Scientist: The target is the putative bacterial DNA-binding protein YwzG: MSPQPTTDKNELDEQFDNLRLELRRGVVVLAVLSQMDTARYGYNLIQRLAERGLDVEEGTLYPLLRRLEKQGLLESEWEIGEARPRKYYRISPLGRKVLEALTAEWLHTIEVMHLILYGEKNV

The starting minibinder is: MSEELKQKIAEVVKEIYGPSGETLGDVDKSEDVKKDPALANMDAEYLLEALEFAYNTGKIDIALNRFIRKLPRLAGYHKRIRKLAEKAQ

In silico complex, binder last:
Amino acid sequence: MSPQPTTDKNELDEQFDNLRLELRRGVVVLAVLSQMDTARYGYNLIQRLAERGLDVEEGTLYPLLRRLEKQGLLESEWEIGEARPRKYYRISPLGRKVLEALTAEWLHTIEVMHLILYGEKNV
Amino acid sequence: MSEELKQKIAEVVKEIYGPSGETLGDVDKSEDVKKDPALANMDAEYLLEALEFAYNTGKIDIALNRFIRKLPRLAGYHKRIRKLAEKAQ
Repeated sequence: MSPQPTTDKNELDEQFDNLRLELRRGVVVLAVLSQMDTARYGYNLIQRLAERGLDVEEGTLYPLLRRLEKQGLLESEWEIGEARPRKYYRISPLGRKVLEALTAEWLHTIEVMHLILYGEKNV
Repeated sequence: MSEELKQKIAEVVKEIYGPSGETLGDVDKSEDVKKDPALANMDAEYLLEALEFAYNTGKIDIALNRFIRKLPRLAGYHKRIRKLAEKAQ
């Protein structure tokens, strides 16, 4: 089984990337919300996530922050004073409810998937 | 900010980005924009929102002097925005 064509490996890599994106669609949202218990600028969030092992491209993150704000999950405030105007974000009360639900769903998903992947062997 | 003023400023912002500019990074290739992902990813709606907030909080002059005038793509528009804000008072 080890000798597979190079095409099969490259096809698996493409399928994995697509499936990983689907699997992780909600993970970035969960990660972002989890880090917004205090107000943060977008650049601080990228750094904070990278420190925890999650690399998120800026081109993905900034549109996401804006979408979460429009959905009412993040609140924002402008800082206009000594520096250029910058928008910073923090989790809203609705966002905290969503974060709590998404966290529980993530943990439940881990338990369910462990059972699906490994628990049927006792039959 | 009145709807009339907001529309006039939105027209200026639309001109800044042009027909194909989705983000400031698309239309401003300066190092100041390139090195700051928040600027590079700033779209027209974000910029309009920043200007609206500055106007509503009495800080439009600060935003024009410390932000708009400092960025090459935006700098040429600061007098037009200031004039619009003054006429609305």

Where do they meet?

Colleague: The binder covers a helical patch of the target around E58, Y62 and R66, strand residues W78 and K87, and the loop from I80 to P85. The site mixes positive charges with exposed hydrophobic side chains. All structures and binding changes here are computed, not measured.

Scientist: The first trial combines L39→E, E45→N and Y46→T in the binder. What do those residues touch?

Colleague: L39 rests against target R84, and E45 forms salt bridges with target R66 and K70. Y46 contacts target R66, W78 and K87, hydrogen-bonding to the K87 backbone. The variant is predicted to bind far worse and has no reliable pose. Lost charge pairing or packing may contribute, but the mutations can't be separated.

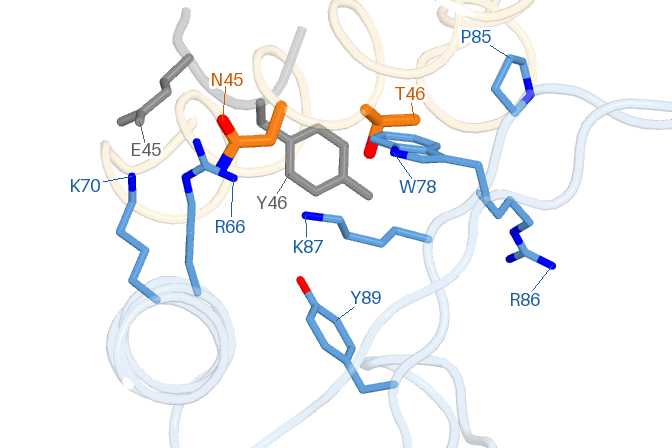
Y46→T and E45→N overlaid on the starting pose near target R66, K70, W78 and K87, with old side chains gray, new ones orange and target residues blue. In every panel, a dashed line is a polar contact in that particular model; the description keeps to bonds found in a majority of the models.

Scientist: What about A50→R, A54→N and F67→W?

Colleague: A50 sits against target W78, A54 grazes target I80, and F67 lies on target R84 and P85. This set ranks far worse, with no dependable placement. Each side chain grows, so crowding is plausible.

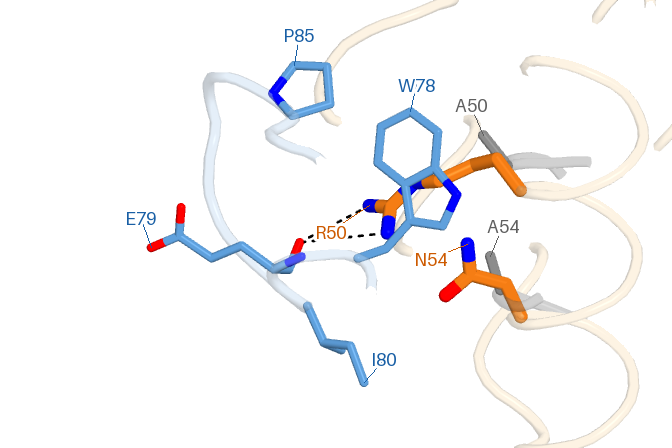
A50→R and A54→N near target W78, I80 and P85.

Scientist: And E49→W alone?

Colleague: Binder E49 pairs with target R66 and K87 and touches W78, though it lies near the target's negative E69. Tryptophan is expected to reduce affinity sharply. Its contacts are uncertain, but a bulky neutral ring cannot replace those salt bridges.

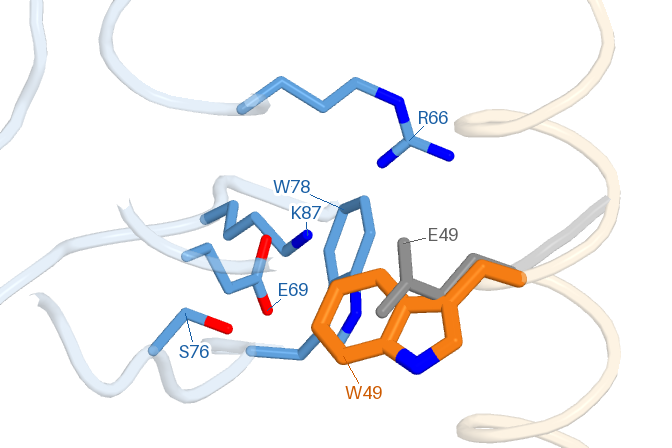
E49→W overlaid on the starting pose near target R66, W78 and K87.

Scientist: How does a small residue fare there, with E49→S?

Colleague: Replacing the same bridging glutamate with serine ranks worse than the parent sequence, again without a trustworthy pose. Since large and small replacements both lose, the charge probably matters.

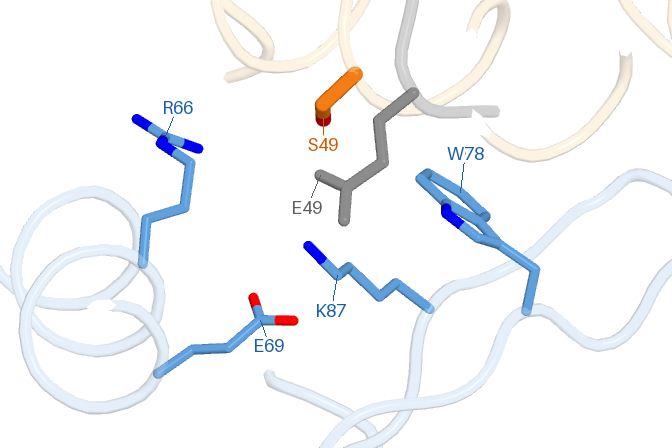
E49→S near target R66, E69, W78 and K87.

Scientist: What does A50→K do?

Colleague: It replaces the alanine against target W78 and is predicted to be very damaging. No clear pose emerges, but a long, charged side chain probably fits poorly where a methyl group meets the ring. That could also apply to the earlier arginine.

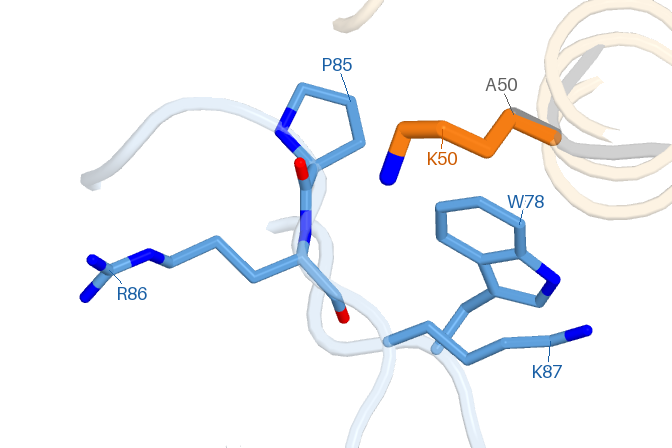
A50→K overlaid on the starting pose near target W78, P85 and K87.

Scientist: F67→Y adds a hydroxyl. What follows?

Colleague: The original ring lies against target R84 and P85. Tyrosine underperforms in silico, and its contacts are unresolved. The hydroxyl may be costly to bury or may need unavailable room.

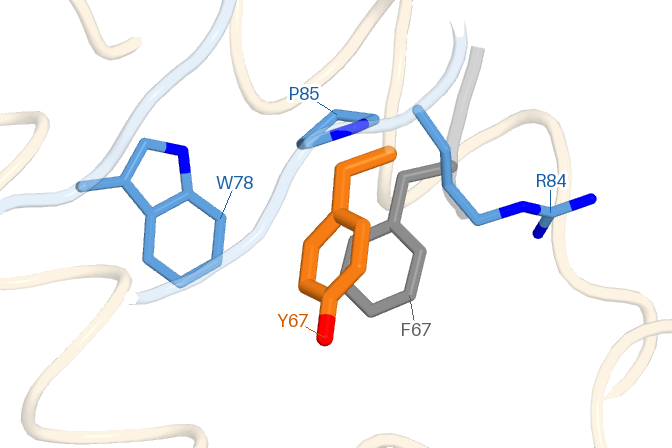
F67→Y near target W78, R84 and P85.

Scientist: What about D36→R, in a binder loop?

Colleague: D36 makes a salt bridge with target R84. The mutant is predicted to bind much worse. It can't be placed reliably, but reversing the charge likely turns attraction into repulsion.

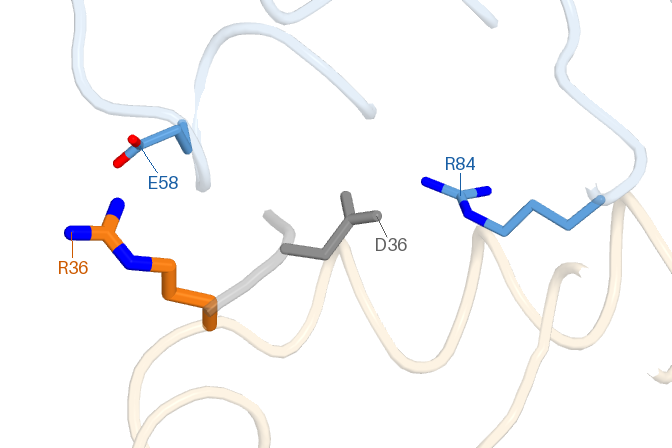
D36→R overlaid on the starting pose near target E58 and R84.

Scientist: And R66→S, at the binder's own position 66?

Colleague: That arginine hydrogen-bonds to the backbone of target G81 and E82. Serine ranks about the same, so the starting design remains the parent sequence. It keeps the G81 bond and touches E82, while binder I62 gains contact with G81. Arginine's length and charge seem dispensable here.

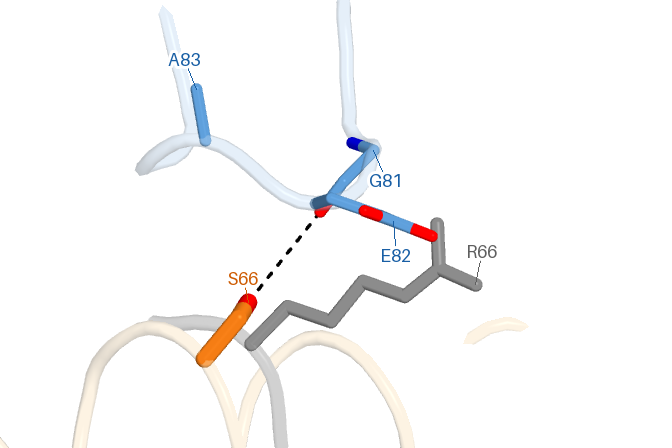
Binder R66→S near target G81, E82 and A83.

Scientist: How does Y46→E compare?

Colleague: The tyrosine lies among target R66, W78 and K87 and bonds to the K87 backbone. Glutamate is expected to enhance affinity greatly, and it enters the parent sequence. It keeps those neighbours and trades the backbone bond for a salt bridge with K87, which binder E49 loses. An acid seems to suit this basic patch, despite target E69 nearby.

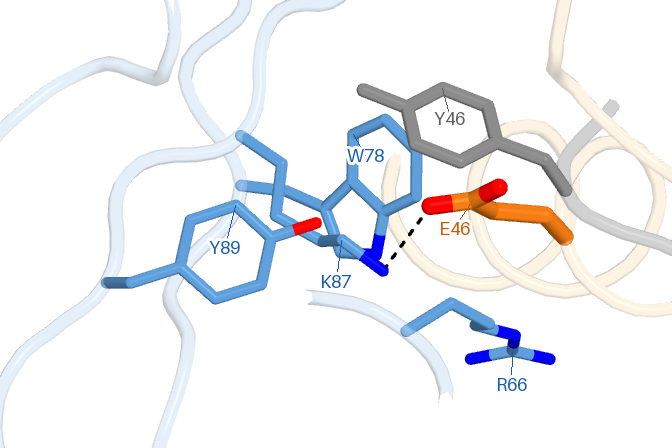
Y46→E near target R66, W78 and K87.

Scientist: On that background, what does A38→D do?

Colleague: A38 touches only target Y62. Aspartate ranks far better and is carried forward. It hydrogen-bonds to target Y62 and the backbone of G42 and Y43, pairs with R86, and nestles against Y41, Y43 and Y62. Binder P37 and N41 also gain contacts, although binder E45 loses its bridge to target R66. The likely benefit is a short carboxylate accepting backbone hydrogen bonds at the start of a target helix, with an arginine close by.

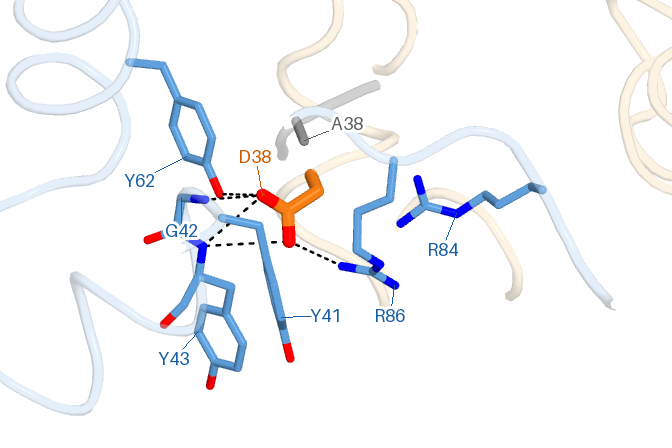
A38→D near target G42, Y43, Y62 and R86.

Scientist: What about I62→R?

Colleague: Binder I62 leans on target I80. Arginine is predicted to be tolerated, with no real change in rank, and isn't kept. It hydrogen-bonds to the backbone of target G81 and E82, perhaps offsetting the lost hydrophobic contact.

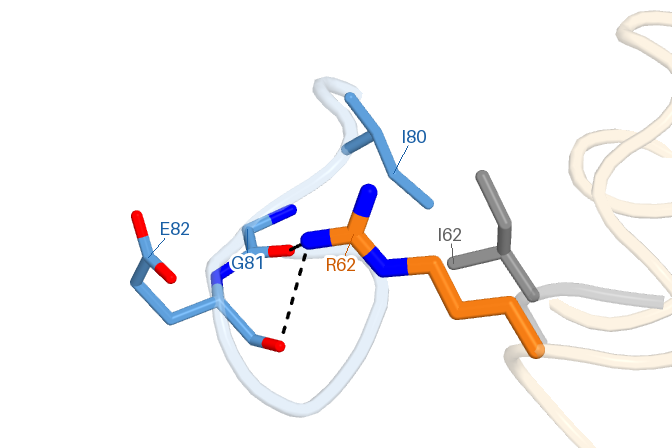
I62→R near target I80, G81 and E82.

Scientist: And N41→Q?

Colleague: Binder N41 hydrogen-bonds to target E58, touches Y62, and bonds through its backbone to target R66. Predicted binding is essentially unchanged, so asparagine stays. Glutamine loses the E58 hydrogen bond but still touches that residue and keeps the other contacts, suggesting that the bond adds little.

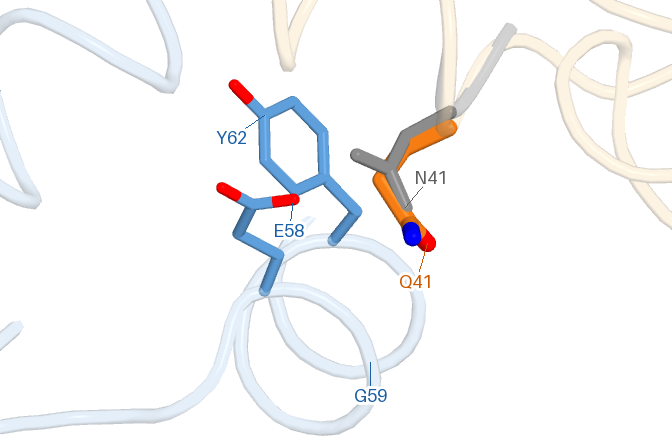
N41→Q near target E58 and Y62.

Scientist: What happens with D38→Y, E46→F and F53→Y together?

Colleague: D38 holds the network around target G42, Y43, Y62 and R86. E46 now pairs with target R66 and K87, and F53 covers target W78, E79 and I80. The combination ranks far worse than the parent sequence and lacks a convincing pose. Removing both favorable acids is a likely cause, though the effect of F53→Y is unknown.

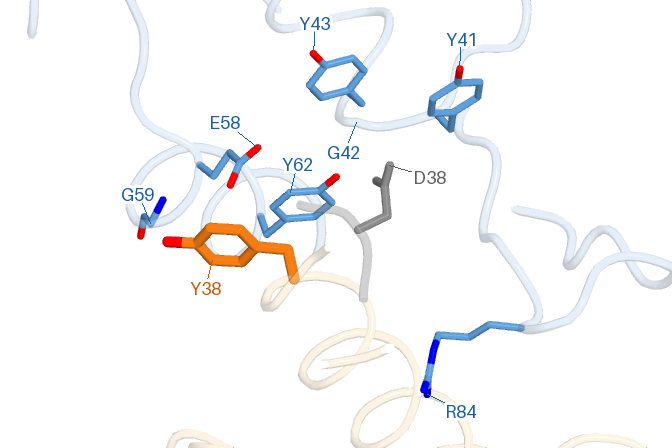
D38→Y near target G42, Y43 and Y62.

Scientist: How does I62→S fare?

Colleague: This again removes the isoleucine against target I80. It ranks about level and isn't adopted. Serine makes no lasting target contact, so that packing appears to matter little.

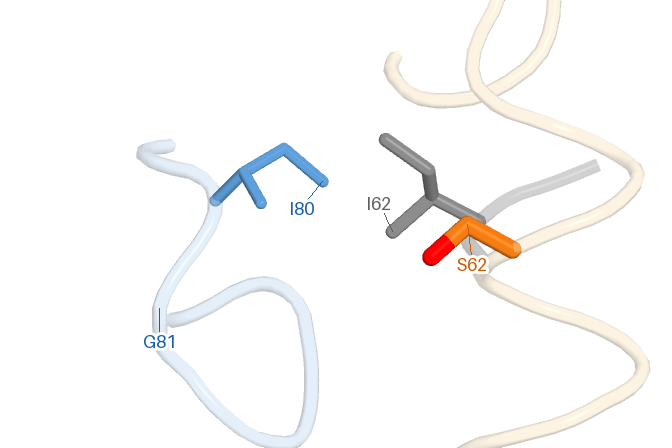
I62→S near target I80 and G81.

Scientist: What about D43→T, I62→V and R66→F in the binder?

Colleague: D43 forms a salt bridge with target R66, I62 touches target I80, and binder R66 bonds to the backbone of target E82. The variant outperforms the parent sequence in silico and replaces it. T43 only brushes target R66, V62 contacts target I80, E82 and A83, and F66 lies on target R84 and P85.

Binder K59 gains a bond to the target G81 backbone, and binder A63 meets P85. Meanwhile, binder L39 and F67 leave target R84, and binder E45 loses target K70. Broader packing along the loop may outweigh these losses, but no single mutation can take the credit.

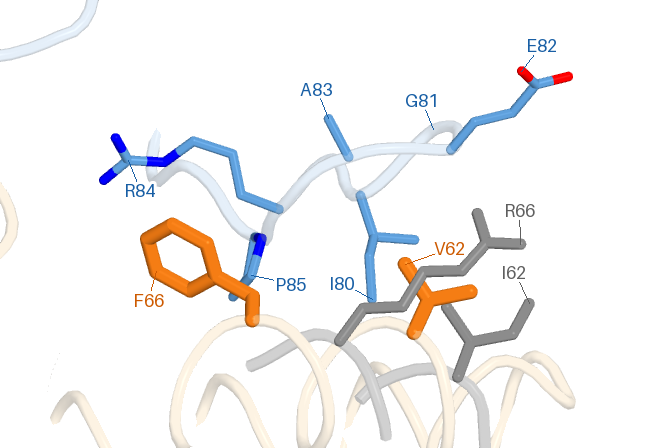
Binder I62→V and R66→F along the target loop from I80 to P85.

Scientist: And P37→F, E52→D and V62→T?

Colleague: P37 fits against target Y43, E58 and Y62, E52 has no persistent partner, and V62 has the loop contacts just described. These mutations are expected to reduce affinity greatly. F37 keeps the tyrosines but loses E58, D52 stays unengaged, and T62 merely grazes target G81. Binder D38, A50 and F53 also lose some packing. Given the earlier tolerance at position 62, replacing the compact proline is a reasonable suspect, though it isn't isolated.

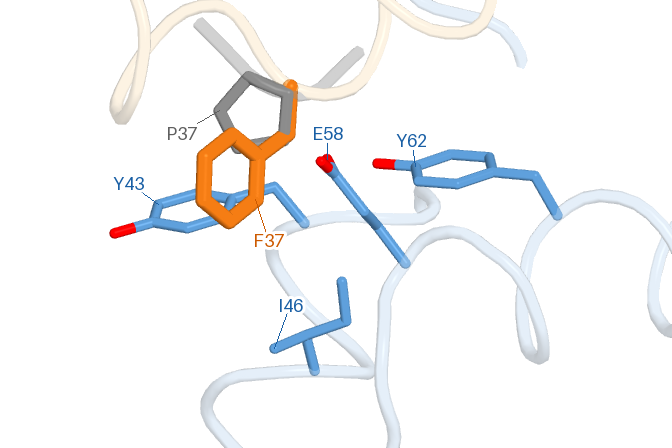
P37→F near target Y43, E58 and Y62.

Scientist: What do D36→E, E49→M and A54→F do?

Colleague: D36 pairs with target R84, and A54 skims target I80. In this parent sequence, E49 hydrogen-bonds to target W78 and again pairs with K87. The variant is predicted to bind far worse. E36 keeps its salt bridge, M49 finds no stable partner, and F54 meets target W78 and P85. The binder shifts, and its D38, E46 and A50 lose some packing. Losing E49 fits the earlier results there, while the added ring may displace the binder.

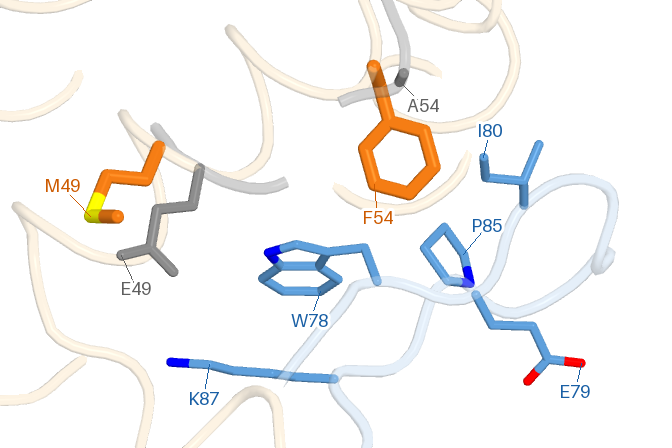
E49→M and A54→F near target W78, P85 and K87.

Scientist: Which design ranks best overall?

Colleague: The one carrying A38→D, D43→T, Y46→E, I62→V and R66→F. It ranks far better than the start, and its interface is predicted with confidence. Its sequence is: MSEELKQKIAEVVKEIYGPSGETLGDVDKSEDVKKDPDLANMTAEELLEALEFAYNTGKIDVALNFFIRKLPRLAGYHKRIRKLAEKAQ

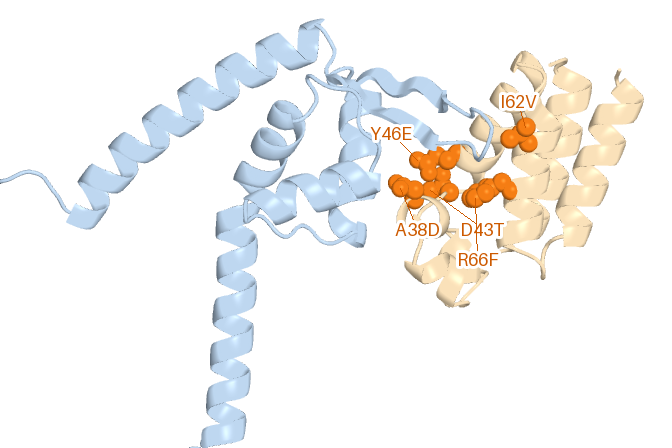
The final complex, with the target pale blue, the binder pale orange and side chains that differ from the start as orange spheres.

Scientist: So what does this target want from a binder?

Colleague: The predictions favor acids facing its basic residues: binder D36 at target R84, D38 at R86 and the G42 and Y43 backbone, and E46 and E49 around target R66 and K87. Each has support from a single mutation.

They also favor close nonpolar packing, with a small binder A50 and aromatic F53 on target W78, binder F66 and F67 on target P85, and binder P37 against target Y43 and Y62. The evidence for P37, F53 and F66 is less direct, coming from contacts and combined mutations. Binder position 62 accepts varied side chains, and position 41 accepts glutamine.

The binder changes they disfavor are a positive charge at 36, loss of the acid at 49, a long basic residue at 50 and an added hydroxyl at 67.